# Minibinder design against a Chryseobacterium DUF1573 domain-containing protein

Target sequence: MKKKEDGTTVDFGTLKKKNILSKNYSFKYINQMHDTLKVYGVLDGCDCTTSKVKEGLYSKNDTIIVETSYNPNKYKDKGLIVKQIFLVTNKTISKYDTIYPFTLKGIVE

Starting minibinder: SLERQMKRFARRAKKLSRRQWEREARRLGRRIARAGVPLDEMLKQTKKLKKGASEKASSQLIFLYRQYALAKLALEAQ

In silico complex, binder last:
Amino acid sequence: MKKKEDGTTVDFGTLKKKNILSKNYSFKYINQMHDTLKVYGVLDGCDCTTSKVKEGLYSKNDTIIVETSYNPNKYKDKGLIVKQIFLVTNKTISKYDTIYPFTLKGIVE
Amino acid sequence: SLERQMKRFARRAKKLSRRQWEREARRLGRRIARAGVPLDEMLKQTKKLKKGASEKASSQLIFLYRQYALAKLALEAQ
Repeated sequence: MKKKEDGTTVDFGTLKKKNILSKNYSFKYINQMHDTLKVYGVLDGCDCTTSKVKEGLYSKNDTIIVETSYNPNKYKDKGLIVKQIFLVTNKTISKYDTIYPFTLKGIVE
Repeated sequence: SLERQMKRFARRAKKLSRRQWEREARRLGRRIARAGVPLDEMLKQTKKLKKGASEKASSQLIFLYRQYALAKLALEAQ
């Protein structure tokens, strides 16, 4: 059973790339802020992932879903893998960073 | 234009040390922010330039976006 960790991290466990073109994953982020959050989109950390989000306004307690397709063969990934996808909004996640990272991690054989 | 400036950054950044291209990204990001470029326009241009880019080039463009967004949000807070 996949455990939600703030909805921002997906651990896919072990992925055997021998017969896999790509795999799909979902991230969830619940806007727990009082303010409405405006989502402009997502940025993939590498082009081995292709990610999508419904752009627009998210009220308090709305769920933002980021759908990600991962191709482990693009750069011949092997071993421990950490990929990041960045949610782009109108708010800062800290005073030093304005984009919110989602993490896709696991082991590719 | 925005696209031209970002393309020049991407080309130059390939040949620069990490410290050098980060400095260039901060400078360019602030300039784009002061020019009033909206967040969604910058995001669209960043995505366009990342198509087919190497993993390194993609990370450099994301760093540029971060610097632009920090500068833009700081200006709006004034």

Every structure here is a prediction, and every statement about binding is inferred from those structures, not measured.

## Step 1: G52R

The binder's loop residue Gly52 grazes the target's Asp47. With arginine there, predicted binding is about the same, so the starting sequence remains the working design. Arg52 finds no lasting partner. Elsewhere, binder Leu73 reaches target Lys91, and binder Glu55 loses its salt bridge to target Lys83.

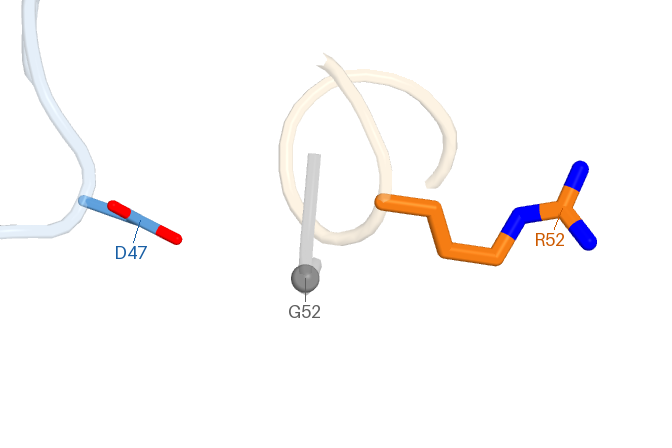
G52R near target Asp47, with the old residue gray, the new one orange and target residues blue. Dashes in these pictures mark polar contacts in a single prediction; the text goes by what most predictions agree on, which may be fewer bonds.

## Step 2: K50I

Lys50, in the binder's third helix, lies against target Leu43 and hydrogen-bonds to the backbone of target Asp44. The variant is predicted to bind better and becomes the working design. Ile50 touches the target only lightly, but binder Gly52 gains a backbone hydrogen bond to target Asp47. The benefit may come from the loop settling differently.

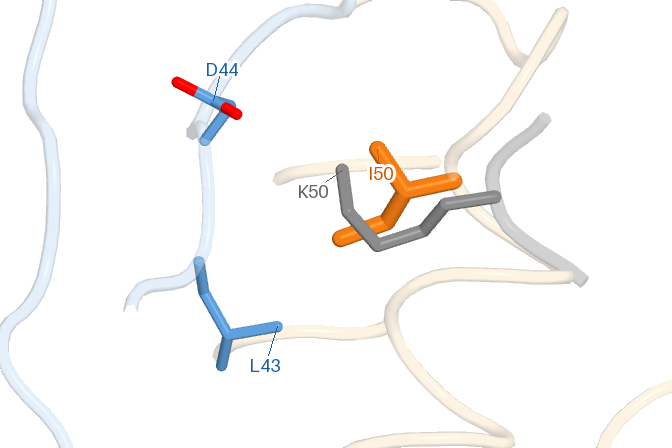
K50I beside target Leu43 and Asp44.

## Step 3: S58A

Ser58, in the binder's fourth helix, just brushes target Gly45. Alanine is predicted to boost binding and is carried forward. The contact stays equally faint, so the likely reason lies elsewhere: alanine favors a helix and has no hydroxyl needing a partner.

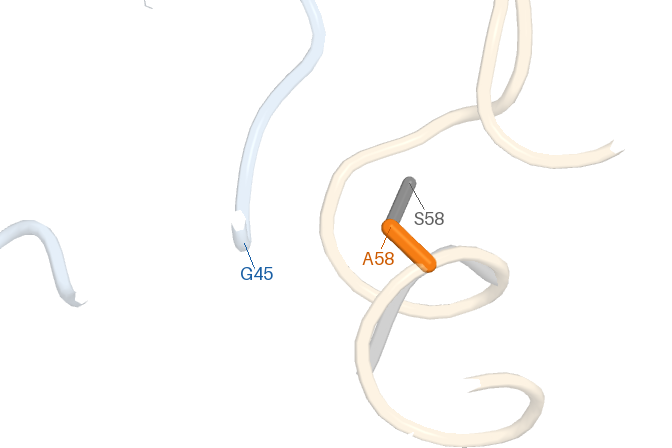
S58A beside target Gly45.

## Step 4: L39I/K47L/A69F

Binder Leu39, Lys47 and Ala69 rest on target Tyr40, Leu43 and Thr98, respectively. The modelled interface deteriorates sharply, and the substitutions are dropped. The binder docks differently, with Leu47 still on target Leu43 but Ile39 and Phe69 both moved to target Cys46 and Asp47. A phenyl ring may not fit where alanine sat, though its effect is not isolated.

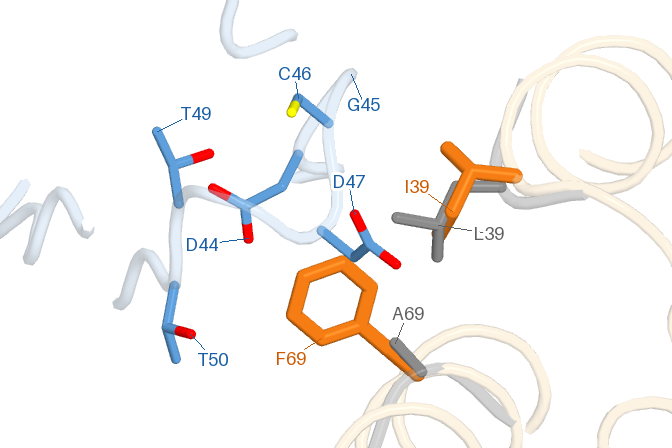
A69F and L39I near target Asp44 to Asp47, Thr49 and Thr50, with the old binder laid onto the new pose.

## Step 5: L43F/E55F/R66S

Binder Leu43 covers target Tyr40, Gly41, Leu43 and Val88. Binder Glu55 touches target Cys46 and pairs with Lys83, while binder Arg66 lies along target Phe86 and Ile99 and pairs with Asp97. This variant is expected to be a much weaker binder and is discarded. It has no reliable placement on the target. Removing both salt-bridging side chains is a plausible cause.

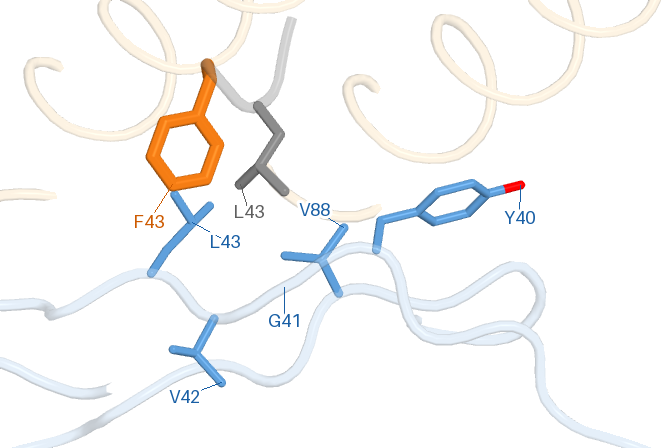
L43F with target Tyr40, Gly41, Val42, Leu43 and Val88.

## Step 6: L43F/L70K

Binder Leu43 again starts on the strand patch around target Val88, and binder Leu70 lies across the target loop from Tyr96 to Thr98. The modelled interface improves, and the pair enters the working design.

Phe43 keeps leucine's partners and adds target Val42, whose backbone now hydrogen-bonds to binder Lys47. Lys70 only skims target Tyr96. Binder Leu39 and Ile50 gain packing on target Asn90 and Leu43, while binder Tyr65 and Leu73 lose it on target Leu43 and Thr92. The ring probably fills the nonpolar patch more fully, and lysine may suit the nearby acidic Asp97, but the credit cannot be divided. This also points suspicion in step 5 toward E55F or R66S.

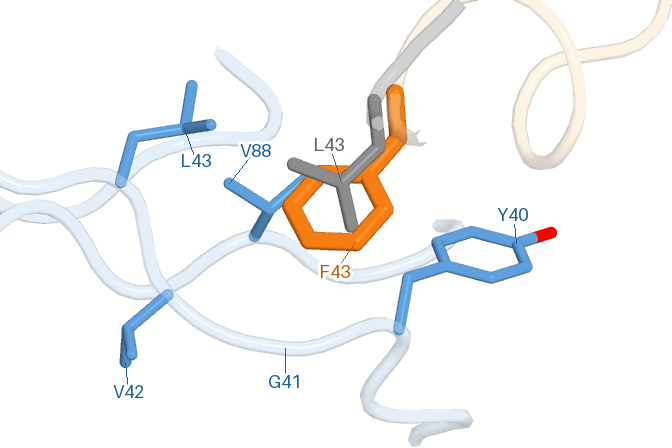
L43F against target Tyr40 through Leu43 and Val88.

## Step 7: E55D

Glu55, on the binder's fourth helix, contacts target Cys46 and forms a salt bridge with target Lys83. Aspartate is predicted to diminish binding greatly and is not kept. The complex can no longer be modelled with confidence. Since the charge is unchanged, glutamate's longer reach or greater helix preference probably matters.

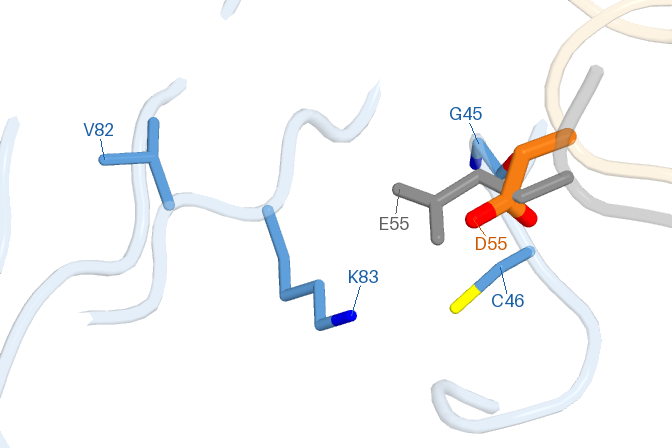
E55D near target Gly45, Cys46, Val82 and Lys83.

## Step 8: L39M/T46I/A69G

Binder Leu39 touches target Tyr40 and Asn90, binder Thr46 meets target Leu43, and binder Ala69 meets target Thr98. The combination is predicted to bind far worse, leaving the working design unchanged. No dependable binding arrangement emerges, so there are no new contacts to show which substitution is responsible.

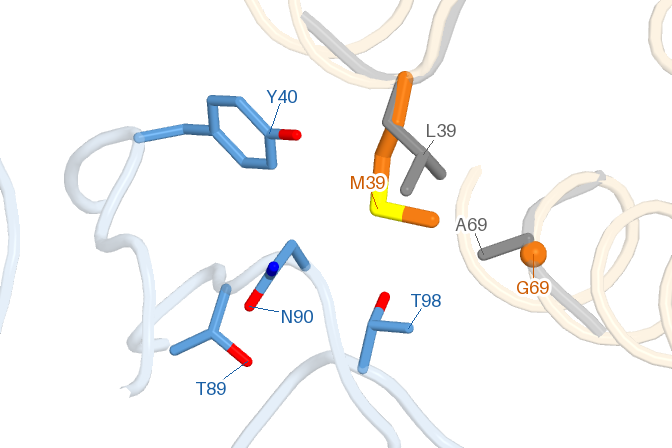
L39M and A69G near target Tyr40, Thr89, Asn90 and Thr98, with the variant laid onto the earlier design's pose.

## Step 9: E24A/L39Q/D40E

Glu24, in the binder's second helix, has no regular target partner, while binder Leu39 and Asp40 both lean on target Tyr40. Predicted binding hardly moves, and the variant is not adopted. Gln39 and Glu40 still meet Tyr40, and Ala24 stays out of contact. Position 39 loses target Asn90, and binder Arg66 loses its salt bridge to target Asp97, without an evident net cost.

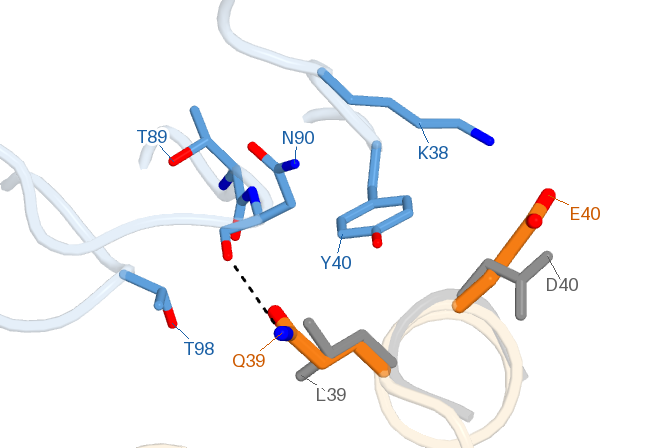
L39Q and D40E near target Lys38, Tyr40, Thr89, Asn90 and Thr98.

## Step 10: I62W/A69S

Binder Ile62 sits against target Leu43 and Phe86, and binder Ala69 against target Thr98. A much weaker binder is expected, so both substitutions are set aside. The model cannot settle on a docking position. Tryptophan may be too large for the space isoleucine fills, although serine could contribute.

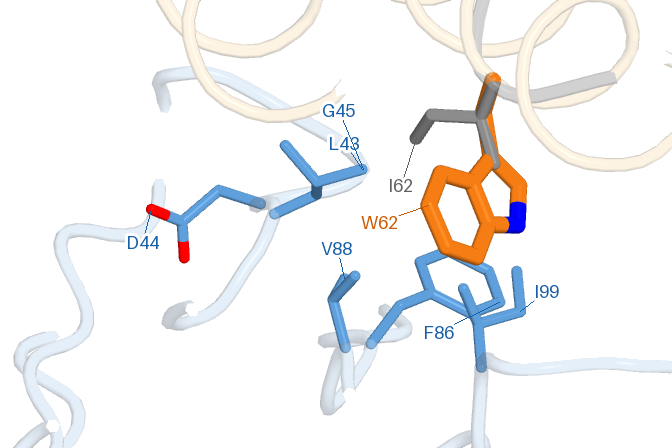
I62W near target Leu43 to Gly45, Phe86, Val88 and Ile99, with the variant laid onto the earlier design's pose.

## Step 11: E55W

Binder Glu55 spans target Cys46 and Lys83. With tryptophan, the design is predicted to bind worse, and glutamate stays. Trp55 keeps the Cys46 contact but cannot form the salt bridge. It fares less badly than aspartate, suggesting that reach matters here as well as charge.

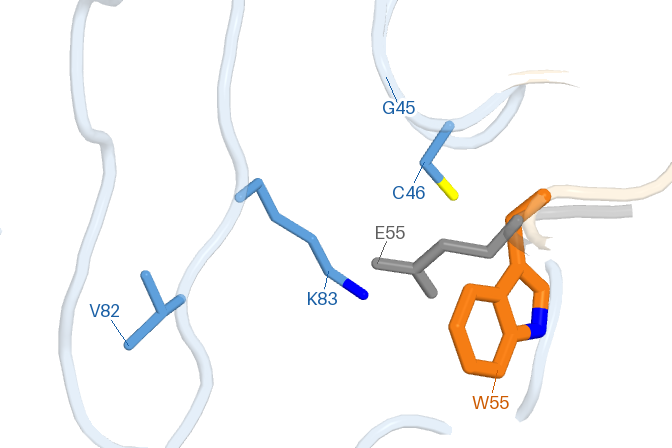
E55W near target Gly45, Cys46, Val82 and Lys83.

## Step 12: L39Q

Binder Leu39 lies against target Tyr40 and Asn90. Glutamine alone leaves the modelled interface about as good as before and is not carried forward. Gln39 holds Tyr40 and gives up Asn90, as in step 9, so this position apparently need not be strictly hydrophobic.

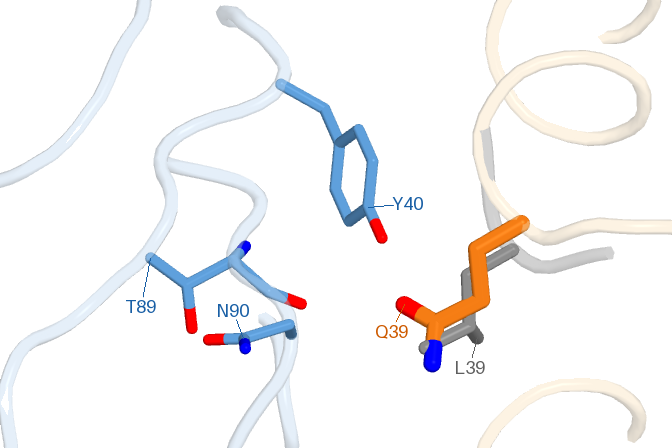
L39Q beside target Tyr40, Thr89 and Asn90.

## Step 13: L39M/Y65Q/A69G

Binder Leu39 contacts target Tyr40 and Asn90, binder Tyr65 covers target Val88 and Ile99, and binder Ala69 touches target Thr98. The variant is expected to be a stronger binder and becomes the working design.

Met39 stretches from target Tyr40 to Thr98, while Gln65 and Gly69 make only light contact. Smaller residues at 65 and 69 may leave room for methionine to reach across. Step 8 shares L39M and A69G, so either T46I is harmful there or the pair depends on Y65Q.

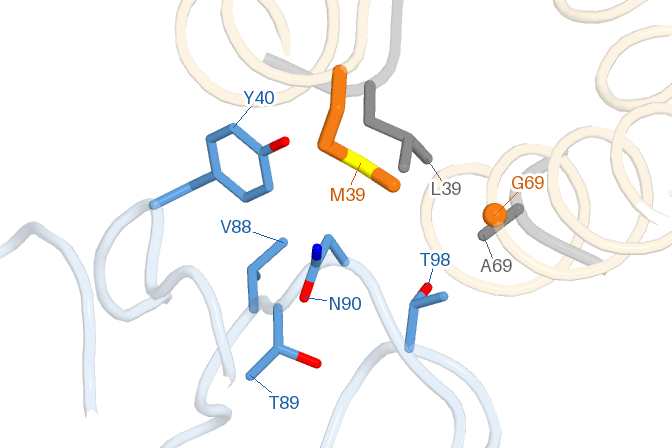
L39M and A69G with target Tyr40, Val88, Thr89, Asn90 and Thr98.

## Step 14: A58M/I62K/K70D

Binder Ala58 grazes target Gly45, binder Ile62 rests on target Leu43 and Phe86, and binder Lys70 now lies against target Asp97. These substitutions are predicted to diminish binding severely and are rejected.

Met58 reaches target Cys46 and Asp47, Lys62 trades target Leu43 for Ile99, and binder Met39 loses target Thr98. Asp70 sits close to the equally negative Asp97. That repulsion and the new charge on the nonpolar patch are both likely costs.

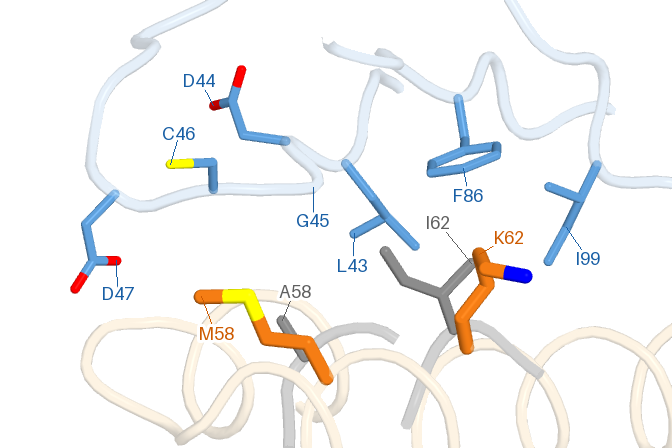
I62K and A58M near target Leu43 to Asp47, Phe86 and Ile99.

## Step 15: M39Q/D40E/R66K

Binder Met39 bridges target Tyr40 and Thr98, and binder Asp40 touches target Tyr40. Binder Arg66 lies on target Ile99 and forms a salt bridge with Asp97. The modelled interface deteriorates badly, and the working design stands.

The binder shifts to another orientation: Gln39 hydrogen-bonds to the backbone of target Asp44, Glu40 loses contact, and Lys66 ends up loosely beside target Val42 and Ser51. Gln39 and Glu40 are tolerated in step 9, which casts suspicion on R66K, although Met39 may matter more in this background.

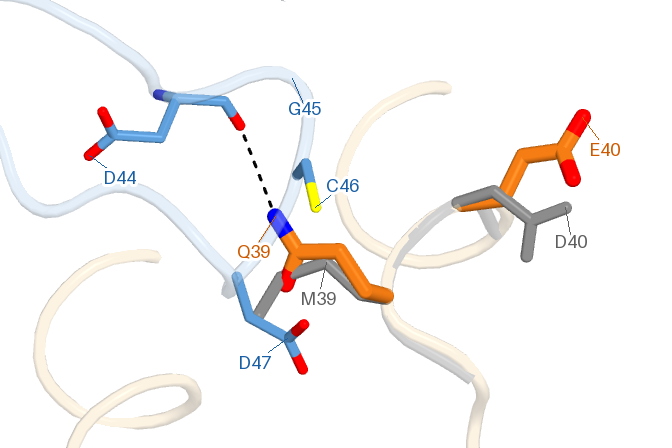
M39Q and D40E near target Asp44 to Asp47, with the old binder laid onto the new pose.

## Step 16: E55D/G69P

Binder Glu55 now contacts target Cys46 without the Lys83 salt bridge, and binder Gly69 brushes target Thr98. The pair is predicted to bind much worse and is not retained.

Asp55 only skims target Gly45 and Cys46, again suggesting that it is too short. Pro69 meets Thr98, but binder Leu73 loses target Lys91 and Thr98, and binder Ile62 loses target Leu43. Proline may also distort the fourth helix.

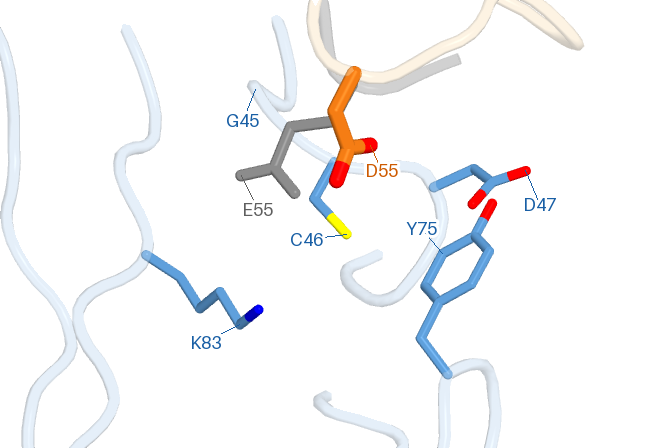
E55D near target Gly45 to Asp47, Tyr75 and Lys83.

## The final design

The best design overall comes from step 13 and carries L39M/L43F/K50I/S58A/Y65Q/A69G/L70K. It is predicted to bind far better than the start, with a confidently modelled interface.

Final sequence: SLERQMKRFARRAKKLSRRQWEREARRLGRRIARAGVPMDEMFKQTKKLIKGASEKAASQLIFLQRQYGKAKLALEAQ

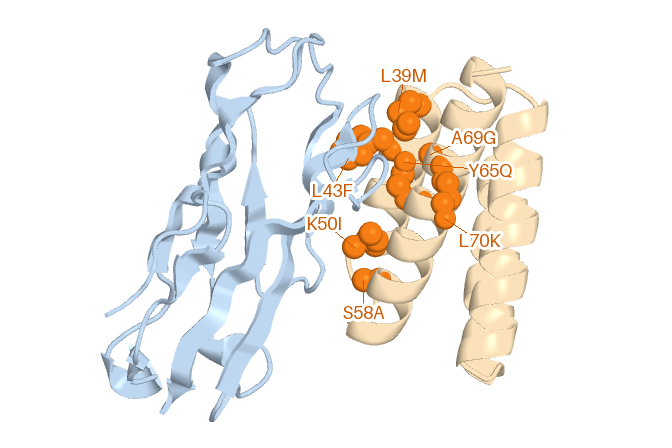
The final complex, with the target pale blue, the binder pale orange and side chains that differ from the start as orange spheres.

## What this target wants

The predictions favor nonpolar cover for the target's strands around Tyr40, Leu43, Phe86 and Val88. Binder Phe43 and Ile62 supply it, with Thr46, Lys47 and Ile50 also lining target Leu43. Binder position 39 suits a flexible side chain that reaches target Tyr40, with methionine extending to Thr98.

Around that patch, they favor a full-length glutamate at binder position 55 against target Cys46, arginine at 66 and lysine at 70 beside target Asp97, and Leu73 on the loop bearing target Lys91 and Thr98. Small residues suit binder positions 58 and 69.

The clearest things to avoid are aspartate and, less severely, tryptophan at binder position 55. Tryptophan or lysine at 62, replacing Arg66, phenylalanine or proline at 69, aspartate at 70 and isoleucine at 46 also accompany large predicted losses, but each appears only alongside other substitutions.